# Editing an antibody Fv against an RNA polymerase sigma factor

The target is an RNA polymerase sigma factor, possibly a single domain: MGASTNKPDQHLRYEAQYKLDGPDGVKALLADYTTLRQRRFLGDMAACDILIDLERAIELAALTGKQYKALRLVYFDDLSQTQAGASLGVRQDVVAQHIAVAVNKIADIYYYWASHGEGYGYTKGAI

The starting antibody, numbered sequentially along each chain: VH: EVQLVESGGGLVKPGGSLRLSCAASGFTSPIPLIHWVRQTPEKRLEWVATIRLSTGDTYFPDSVKGRFTISRDNAKNSLYLQMNSLRAEDTAVYYCARLFSSFDGRTRGYKAVWGQGTTVTVSS VL: DIVMTQTPLSLSVTPGQPASISCKSSQRLTTFFGRNALNWYLQKPGQSPQLLIYYASSRASGVPDRFSGSGSGTDFTLKISRVEAEDVGVYYCMQTLTVEPTFGGGTKVEIK

Modelled complex:
Amino acid sequence: MGASTNKPDQHLRYEAQYKLDGPDGVKALLADYTTLRQRRFLGDMAACDILIDLERAIELAALTGKQYKALRLVYFDDLSQTQAGASLGVRQDVVAQHIAVAVNKIADIYYYWASHGEGYGYTKGAI
Amino acid sequence: EVQLVESGGGLVKPGGSLRLSCAASGFTSPIPLIHWVRQTPEKRLEWVATIRLSTGDTYFPDSVKGRFTISRDNAKNSLYLQMNSLRAEDTAVYYCARLFSSFDGRTRGYKAVWGQGTTVTVSS
Amino acid sequence: DIVMTQTPLSLSVTPGQPASISCKSSQRLTTFFGRNALNWYLQKPGQSPQLLIYYASSRASGVPDRFSGSGSGTDFTLKISRVEAEDVGVYYCMQTLTVEPTFGGGTKVEIK
């Protein structure tokens, strides 16, 4: 049960479309961010839900400043990795590494939620 | 009621070591991140450590990297901050905290949780 | 990393008078989702910090409406419309944008 308060299947359809517990699914979601924003603006409840979950996952991913900036430049400012590297003062392969780590950290949050989402009462006191 | 309780503070000489504990209780959902933050005698707050509980990955500022580590004991539902090669500037009240939460598992809203703190004094 | 500059360092306020605290960051805290990754905490004497405001302007549960937060980007303000004796303590802003949270230097609020 991601960010959805869980009711119609349409609120969860993007979670099925994107396999978010792995990096490829997270990359696909990030690549579709602008489209999903537009769908949210037009009233798509599933787009609202998956974007809320994405925001939460990024917050909890504990990205470093460089990882956050690389992610922002490439997926939200629509720069190539080379252009993002120029902005950050590093080579493209360093940008690619920051993004790979960031995406894995984000996917880890979705995996962690899925692995611990049921029976929430059991998780009391767990570390 | 969600609680974090620190313990293990004390007086230690420069170069010494100390292990702080953070015991958690009352959480109704998984906690992906726990932080250590210290408050200096000048009342400044400084981030000291983060652990990602899903992976065990740890993060530290340069000021403590290589000297501080985090371990956990799931049987005791506790985290430990091991502090080695202590210096006078490490003197502080140490808190464990959950700082980043717009989403506490299945709950909606924003909650931050700080323990009561444990005092570490490093002096000759 | 992200430097948080908080002013003033202290305030001495007559009960019932307003108070205003500024927090400036060295980098923009507005996320691409439109939220400001900035929290305000109050540490009352002898207590641990407690959350007052999250996302720059949202009051935490149980926080009186005399507390309000505003600002975006790099400039943020906490206002107390009428200071009460229970509001005494040290106020901190904190950025939550990255794994390395950083804090303002604190503002001590006292009653005259």

All structures and outcomes here are computed predictions, and none has been checked by experiment.

## VL V99W

What happens when a valine in CDR-L3 becomes a much larger tryptophan?

Result: Predicted binding is reduced. Like the valine, VL W99 rests against target A62, L63 and T64 and forms a backbone-to-backbone hydrogen bond with L63. The antibody shifts, however: VH Y59 loses its hydrogen bond to target K105, while VH R106 gains a salt bridge to target E15. Making room for the ring may carry a cost elsewhere.

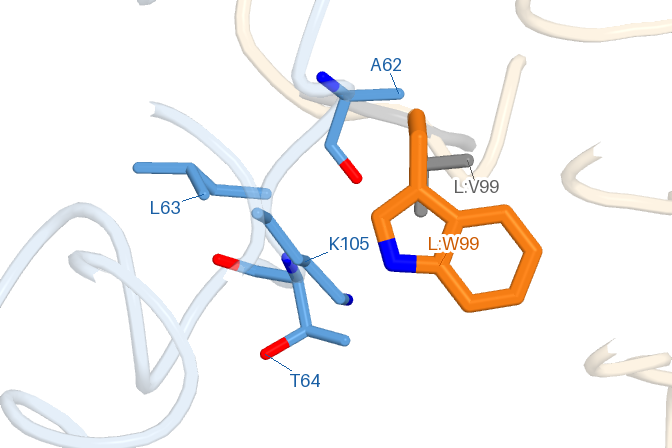
VL V99W near target A62, L63, T64 and K105, with the old side chain gray, the new one orange and target residues blue. Here and below, any dashes link polar atoms that lie close in one sampled model; only those that persist from model to model count as bonds in the text.

## VL R35Q

How does neutral glutamine compare with arginine at this CDR-L1 position?

Result: The modelled interface deteriorates. VL R35 lies against target E55 and forms a salt bridge with it, whereas the shorter, uncharged glutamine hardly reaches it. The pose also moves, and VH R106 loses its hydrogen bond and packing with target Y120. The missing charge pair is the likeliest cause.

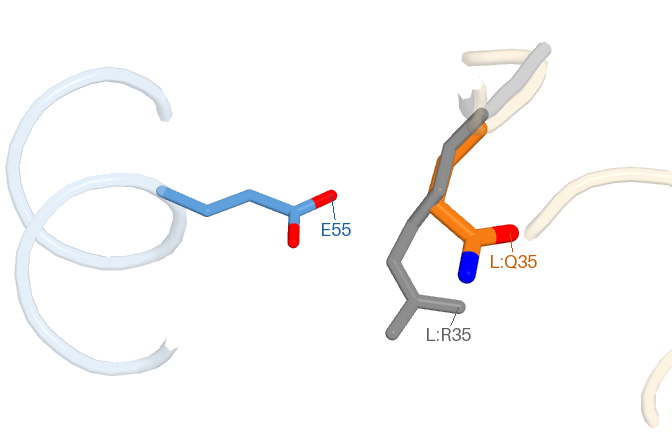
VL R35Q beside target E55.

## VH I31M

What follows from exchanging a branched isoleucine in CDR-H1 for a flexible methionine?

Result: Predicted binding is essentially unchanged, and the edit is not kept. Both hydrophobic side chains only graze target Y112. VH S54 loses its hydrogen bond to target D108 with no evident penalty, which suggests that this bond contributes little.

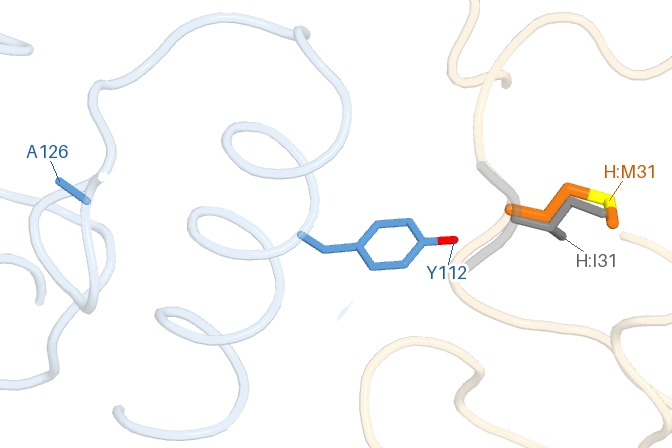
VH I31M with target Y112 and A126.

## VH G26Y and VL R35M

How does the design respond to tyrosine in CDR-H1 together with methionine in CDR-L1?

Result: This variant has reduced predicted binding and cannot be placed reliably on the target. VH G26 has no stable target contact to lose, but methionine at VL 35 cannot form the salt bridge to target E55. That fits the VL R35Q result, although replacing a flexible glycine could also contribute.

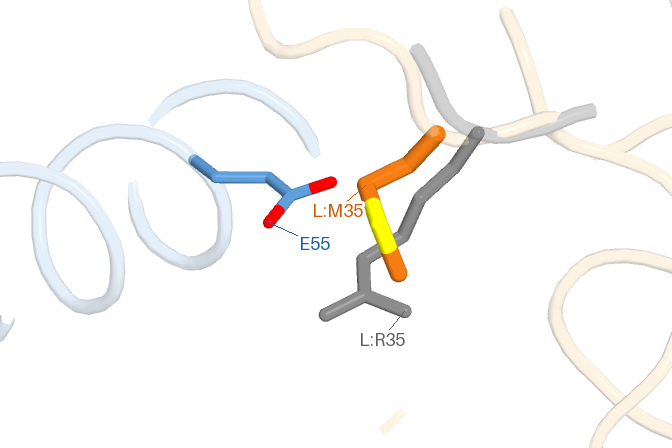
VL R35M beside target E55.

## VL L97F

What does an aromatic ring do in place of a CDR-L3 leucine?

Result: Predicted binding is greatly reduced. VL L97 sits against target Y68 in the parent sequence, while the variant has no dependable pose from which to read contacts. Both side chains are hydrophobic, so the larger, rigid shape of phenylalanine is a plausible obstacle.

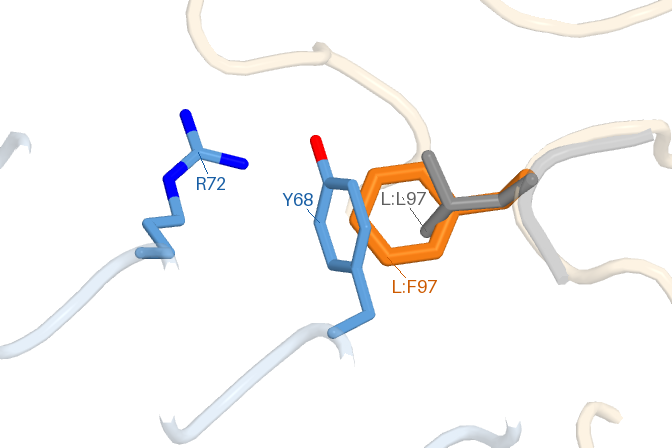
VL L97F laid onto the parent sequence's pose, with target Y68 and R72.

## VH R106V and VL R35H

What if two arginines, in CDR-H3 and CDR-L1, become valine and histidine?

Result: The modelled interface deteriorates, and the pose becomes uncertain. Valine's side chain cannot reproduce the hydrogen bond from VH R106 to target Y120, and a short, mostly neutral histidine is a poor salt-bridge partner for target E55. The two effects cannot be separated, but all three variants lacking VL R35 fall behind the starting design.

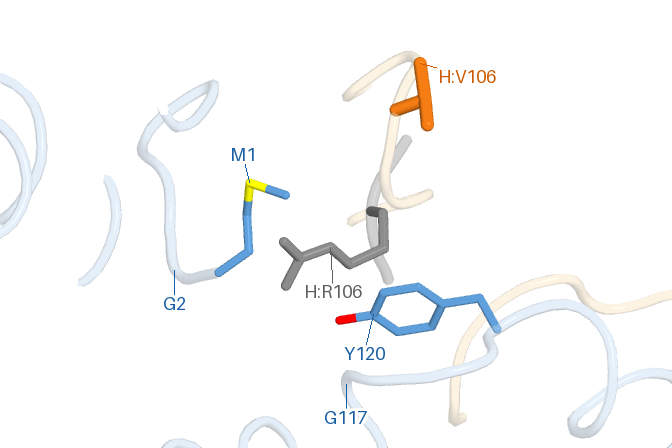
VH R106V laid onto the parent sequence's pose, with target G117 and Y120.

## VL T98V

What comes of swapping a hydroxyl for a methyl group in CDR-L3?

Result: Predicted binding is improved, and this variant becomes the parent sequence. Valine has nearly the shape of threonine and keeps its packing against target T64 and G65. Elsewhere, VL Q27 gains a hydrogen bond to target K69, while VH P32 leaves target Y112 and VH R106 loses its contacts with target Y120. A less polar group may be easier to bury here, though the new hydrogen bond could also help.

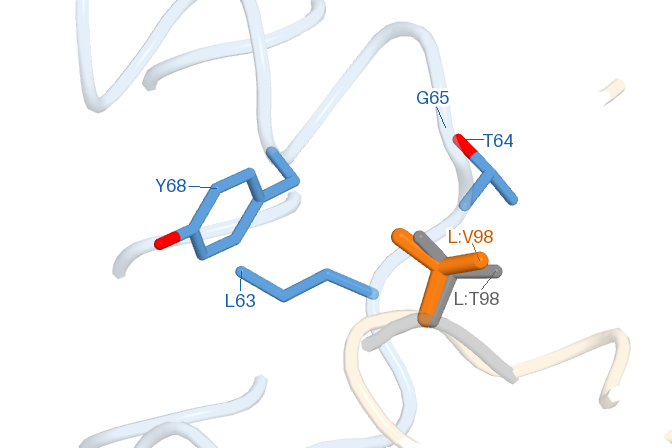
VL T98V with target L63, T64, G65 and Y68.

## VH I31N

How does polar asparagine fare in place of the CDR-H1 isoleucine?

Result: The modelled interface improves, so the edit joins VL T98V in the parent sequence. VH I31 only brushes target Y112, and asparagine makes no lasting target contact, so the contacts do not explain the gain. Since methionine makes no difference here, one possibility is that this loop position prefers a polar residue.

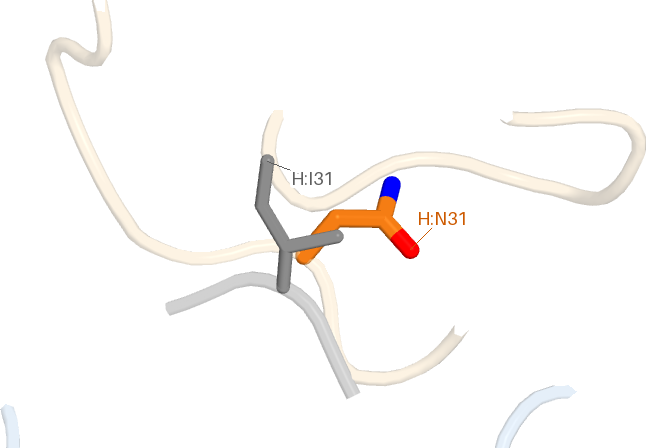
VH I31N, with no target residue close enough to be drawn.

## VH S54G and VL F32P

What is the effect of a flexible glycine in CDR-H2 paired with a rigid proline in CDR-L1?

Result: Predicted binding is improved, and both edits are carried forward. VH G54 gives up the serine's packing against target Y112. VL P32 keeps the backbone hydrogen bond to target Y33 and the contact with target F76, and adds packing against target R72. VH R106 returns to target Y120, and VH R52 no longer sits near the like charge of target K105. Proline may hold its loop in a suitable shape, but neither edit is tested alone, so the credit belongs to the pair.

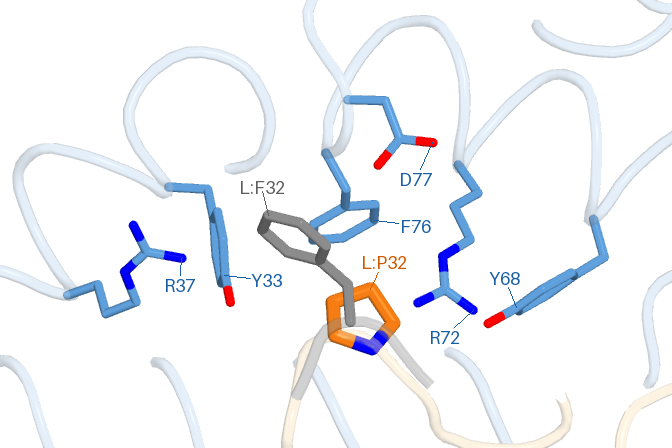
VL F32P with target Y33, Y68, R72 and F76.

## VH R106D and VL E100P

What happens with a charge reversal in CDR-H3 and a proline in CDR-L3?

Result: The modelled interface deteriorates sharply, leaving no trustworthy pose. In the parent sequence, VH R106 leans on target Y120, while VL E100 touches target T64 and hydrogen-bonds to the backbone of target G65. Aspartate has less reach than arginine, and proline could remove that bond or bend the loop. Either edit, or both, may be responsible.

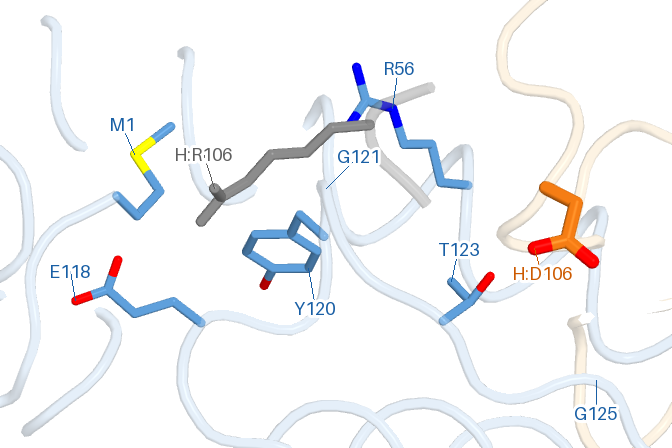
VH R106D laid onto the parent sequence's pose, with target R56, E118 and Y120.

## VL L97W

How does tryptophan compare with leucine in CDR-L3?

Result: Predicted binding is reduced by a wide margin. The leucine's packing against target Y68 gives way to a complex that cannot be modelled with confidence. Phenylalanine behaves the same way, which strengthens the inference that this spot has little room for a bulky ring.

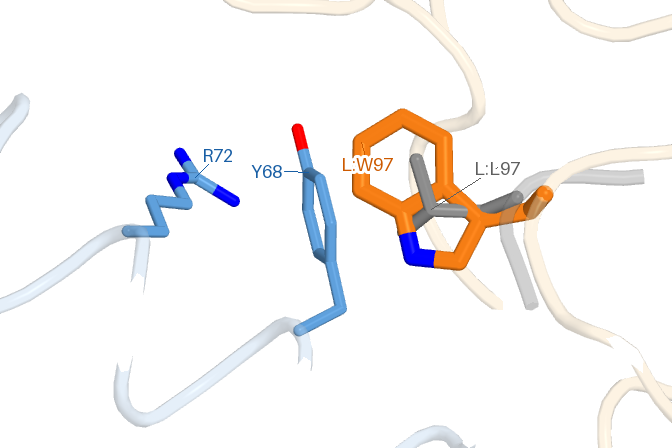
VL L97W with target Y68 and R72.

## VH T28G

What does removing a threonine side chain from CDR-H1 do?

Result: The modelled interface holds about level, and the parent sequence stays. Neither threonine nor glycine touches the target consistently here, so there appears to be little to lose or gain.

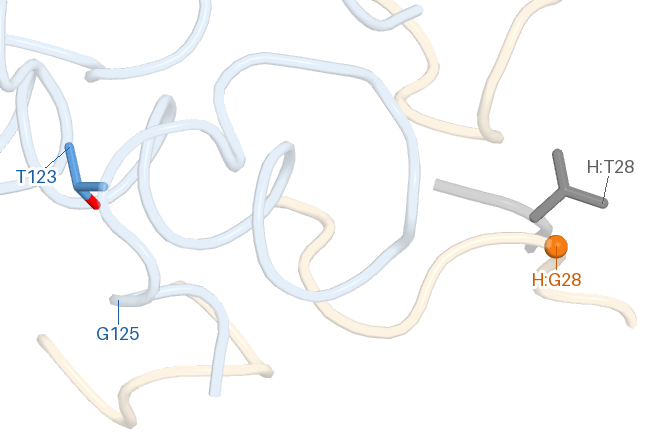
VH T28G with target T123 and G125.

## VH F103P

What if proline takes the place of a CDR-H3 phenylalanine?

Result: The edit leaves predicted binding about unchanged and is not adopted. Both residues rest against target L60. A compact nonpolar ring seems to serve this contact as well as a large aromatic one.

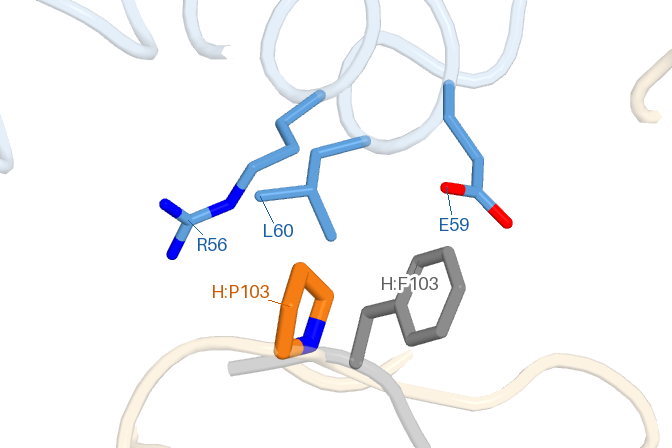
VH F103P with target R56, E59 and L60.

## VH D104Y

How does the design respond when a CDR-H3 aspartate becomes tyrosine?

Result: Predicted binding is effectively unchanged, so aspartate stays. VH D104 has no regular partner on the target, whereas tyrosine reaches target Y112 and packs against it. An added contact need not bring a net gain, perhaps because fixing a large side chain in place has its own cost.

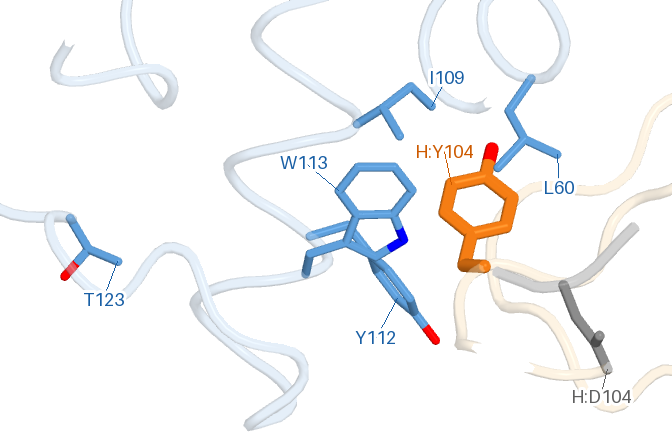
VH D104Y with target L60, I109, Y112 and W113.

## VL T30E and VL V99H

What follows from glutamate in CDR-L1 combined with histidine in CDR-L3?

Result: The modelled interface deteriorates. VL E30 keeps the backbone hydrogen bond to target R72, and VL H99 keeps the valine's contacts with target A62, L63 and T64. Yet the antibody moves, and VH Y59 loses both its packing against target T64 and its hydrogen bond to target K105. The resemblance to VL V99W points toward the ring at VL 99, although a role for VL T30E cannot be excluded.

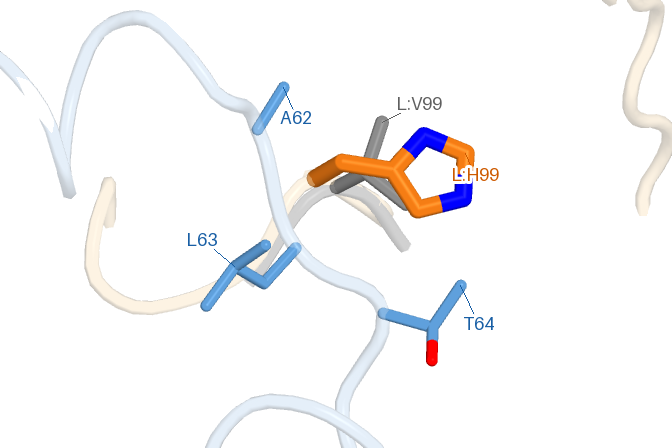
VL V99H with target A62, L63 and T64.

## VH L53Q

What is the effect of turning a CDR-H2 leucine into polar glutamine?

Result: With predicted binding roughly unchanged, the edit is left out. Neither residue holds a contact with the target, which probably explains why polarity matters little at this position.

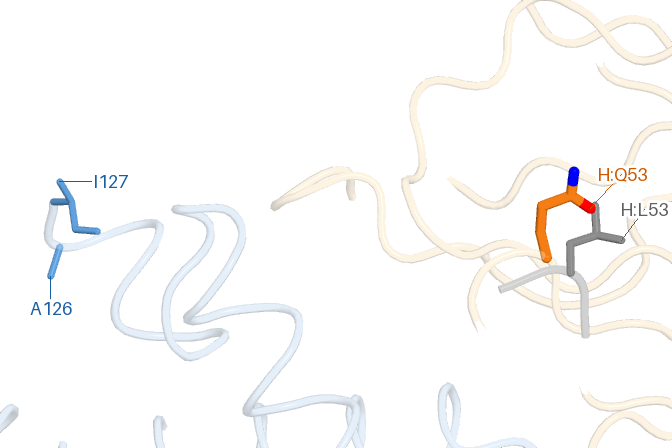
VH L53Q with target A126 and I127.

## VH S29F

What happens when a small CDR-H1 serine grows into phenylalanine?

Result: The modelled interface neither improves nor deteriorates appreciably, and serine is retained. VH S29 has no persistent target contact, and although the pose shifts, phenylalanine only skims target Y112, apparently too lightly to matter.

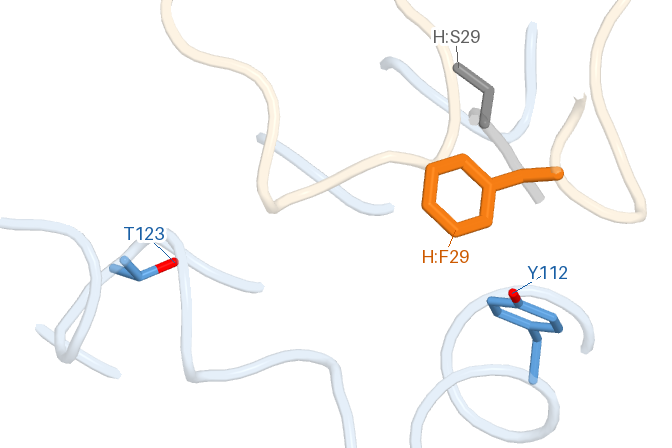
VH S29F with target Y112 and T123.

## The design with VH I31N, VH S54G, VL F32P and VL T98V

The best design overall carries these four edits. Its predicted binding is greatly improved over the start, and its interface is modelled with confidence.

Its sequence is: VH: EVQLVESGGGLVKPGGSLRLSCAASGFTSPNPLIHWVRQTPEKRLEWVATIRLGTGDTYFPDSVKGRFTISRDNAKNSLYLQMNSLRAEDTAVYYCARLFSSFDGRTRGYKAVWGQGTTVTVSS VL: DIVMTQTPLSLSVTPGQPASISCKSSQRLTTPFGRNALNWYLQKPGQSPQLLIYYASSRASGVPDRFSGSGSGTDFTLKISRVEAEDVGVYYCMQTLVVEPTFGGGTKVEIK

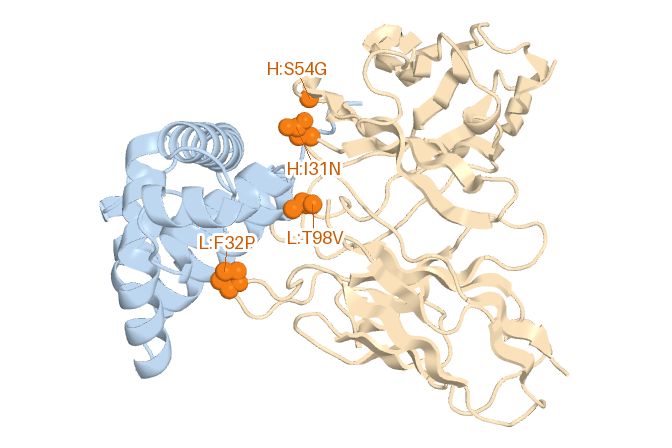
The whole final complex, with the target pale blue, the binder pale orange and the side chains that differ from the start as orange spheres.

## What this target wants from a binder

The predictions favor an interface carried largely by VL. In CDR-L1, they favor arginine at VL 35, opposite target E55. VL F33, which is never edited, covers a mostly hydrophobic patch including target Y33, L51, L54, I58 and F76. The backbones of VL T30 and P32 hydrogen-bond to target R72 and Y33 respectively, with the proline favored in combination with VH G54.

In CDR-L3, the predictions favor modest aliphatic side chains: leucine at VL 97 against target Y68, and valines at VL 98 and 99 along target A62 to G65. VL E100 adds a hydrogen bond to this stretch, though its individual value is untested.

VH appears more tolerant. Asparagine is favored at VH 31, either phenylalanine or proline serves at VH 103, and the edits at VH 28, 29, 53 and 104 make little difference. The hydrogen bond from VH Y59 to target K105 looks worth preserving, as it disappears in two variants with reduced predicted binding.

The predictions argue against aromatic rings at VL 97 and 99, against giving up the positive charge at VL 35, and against combining VH R106D with VL E100P.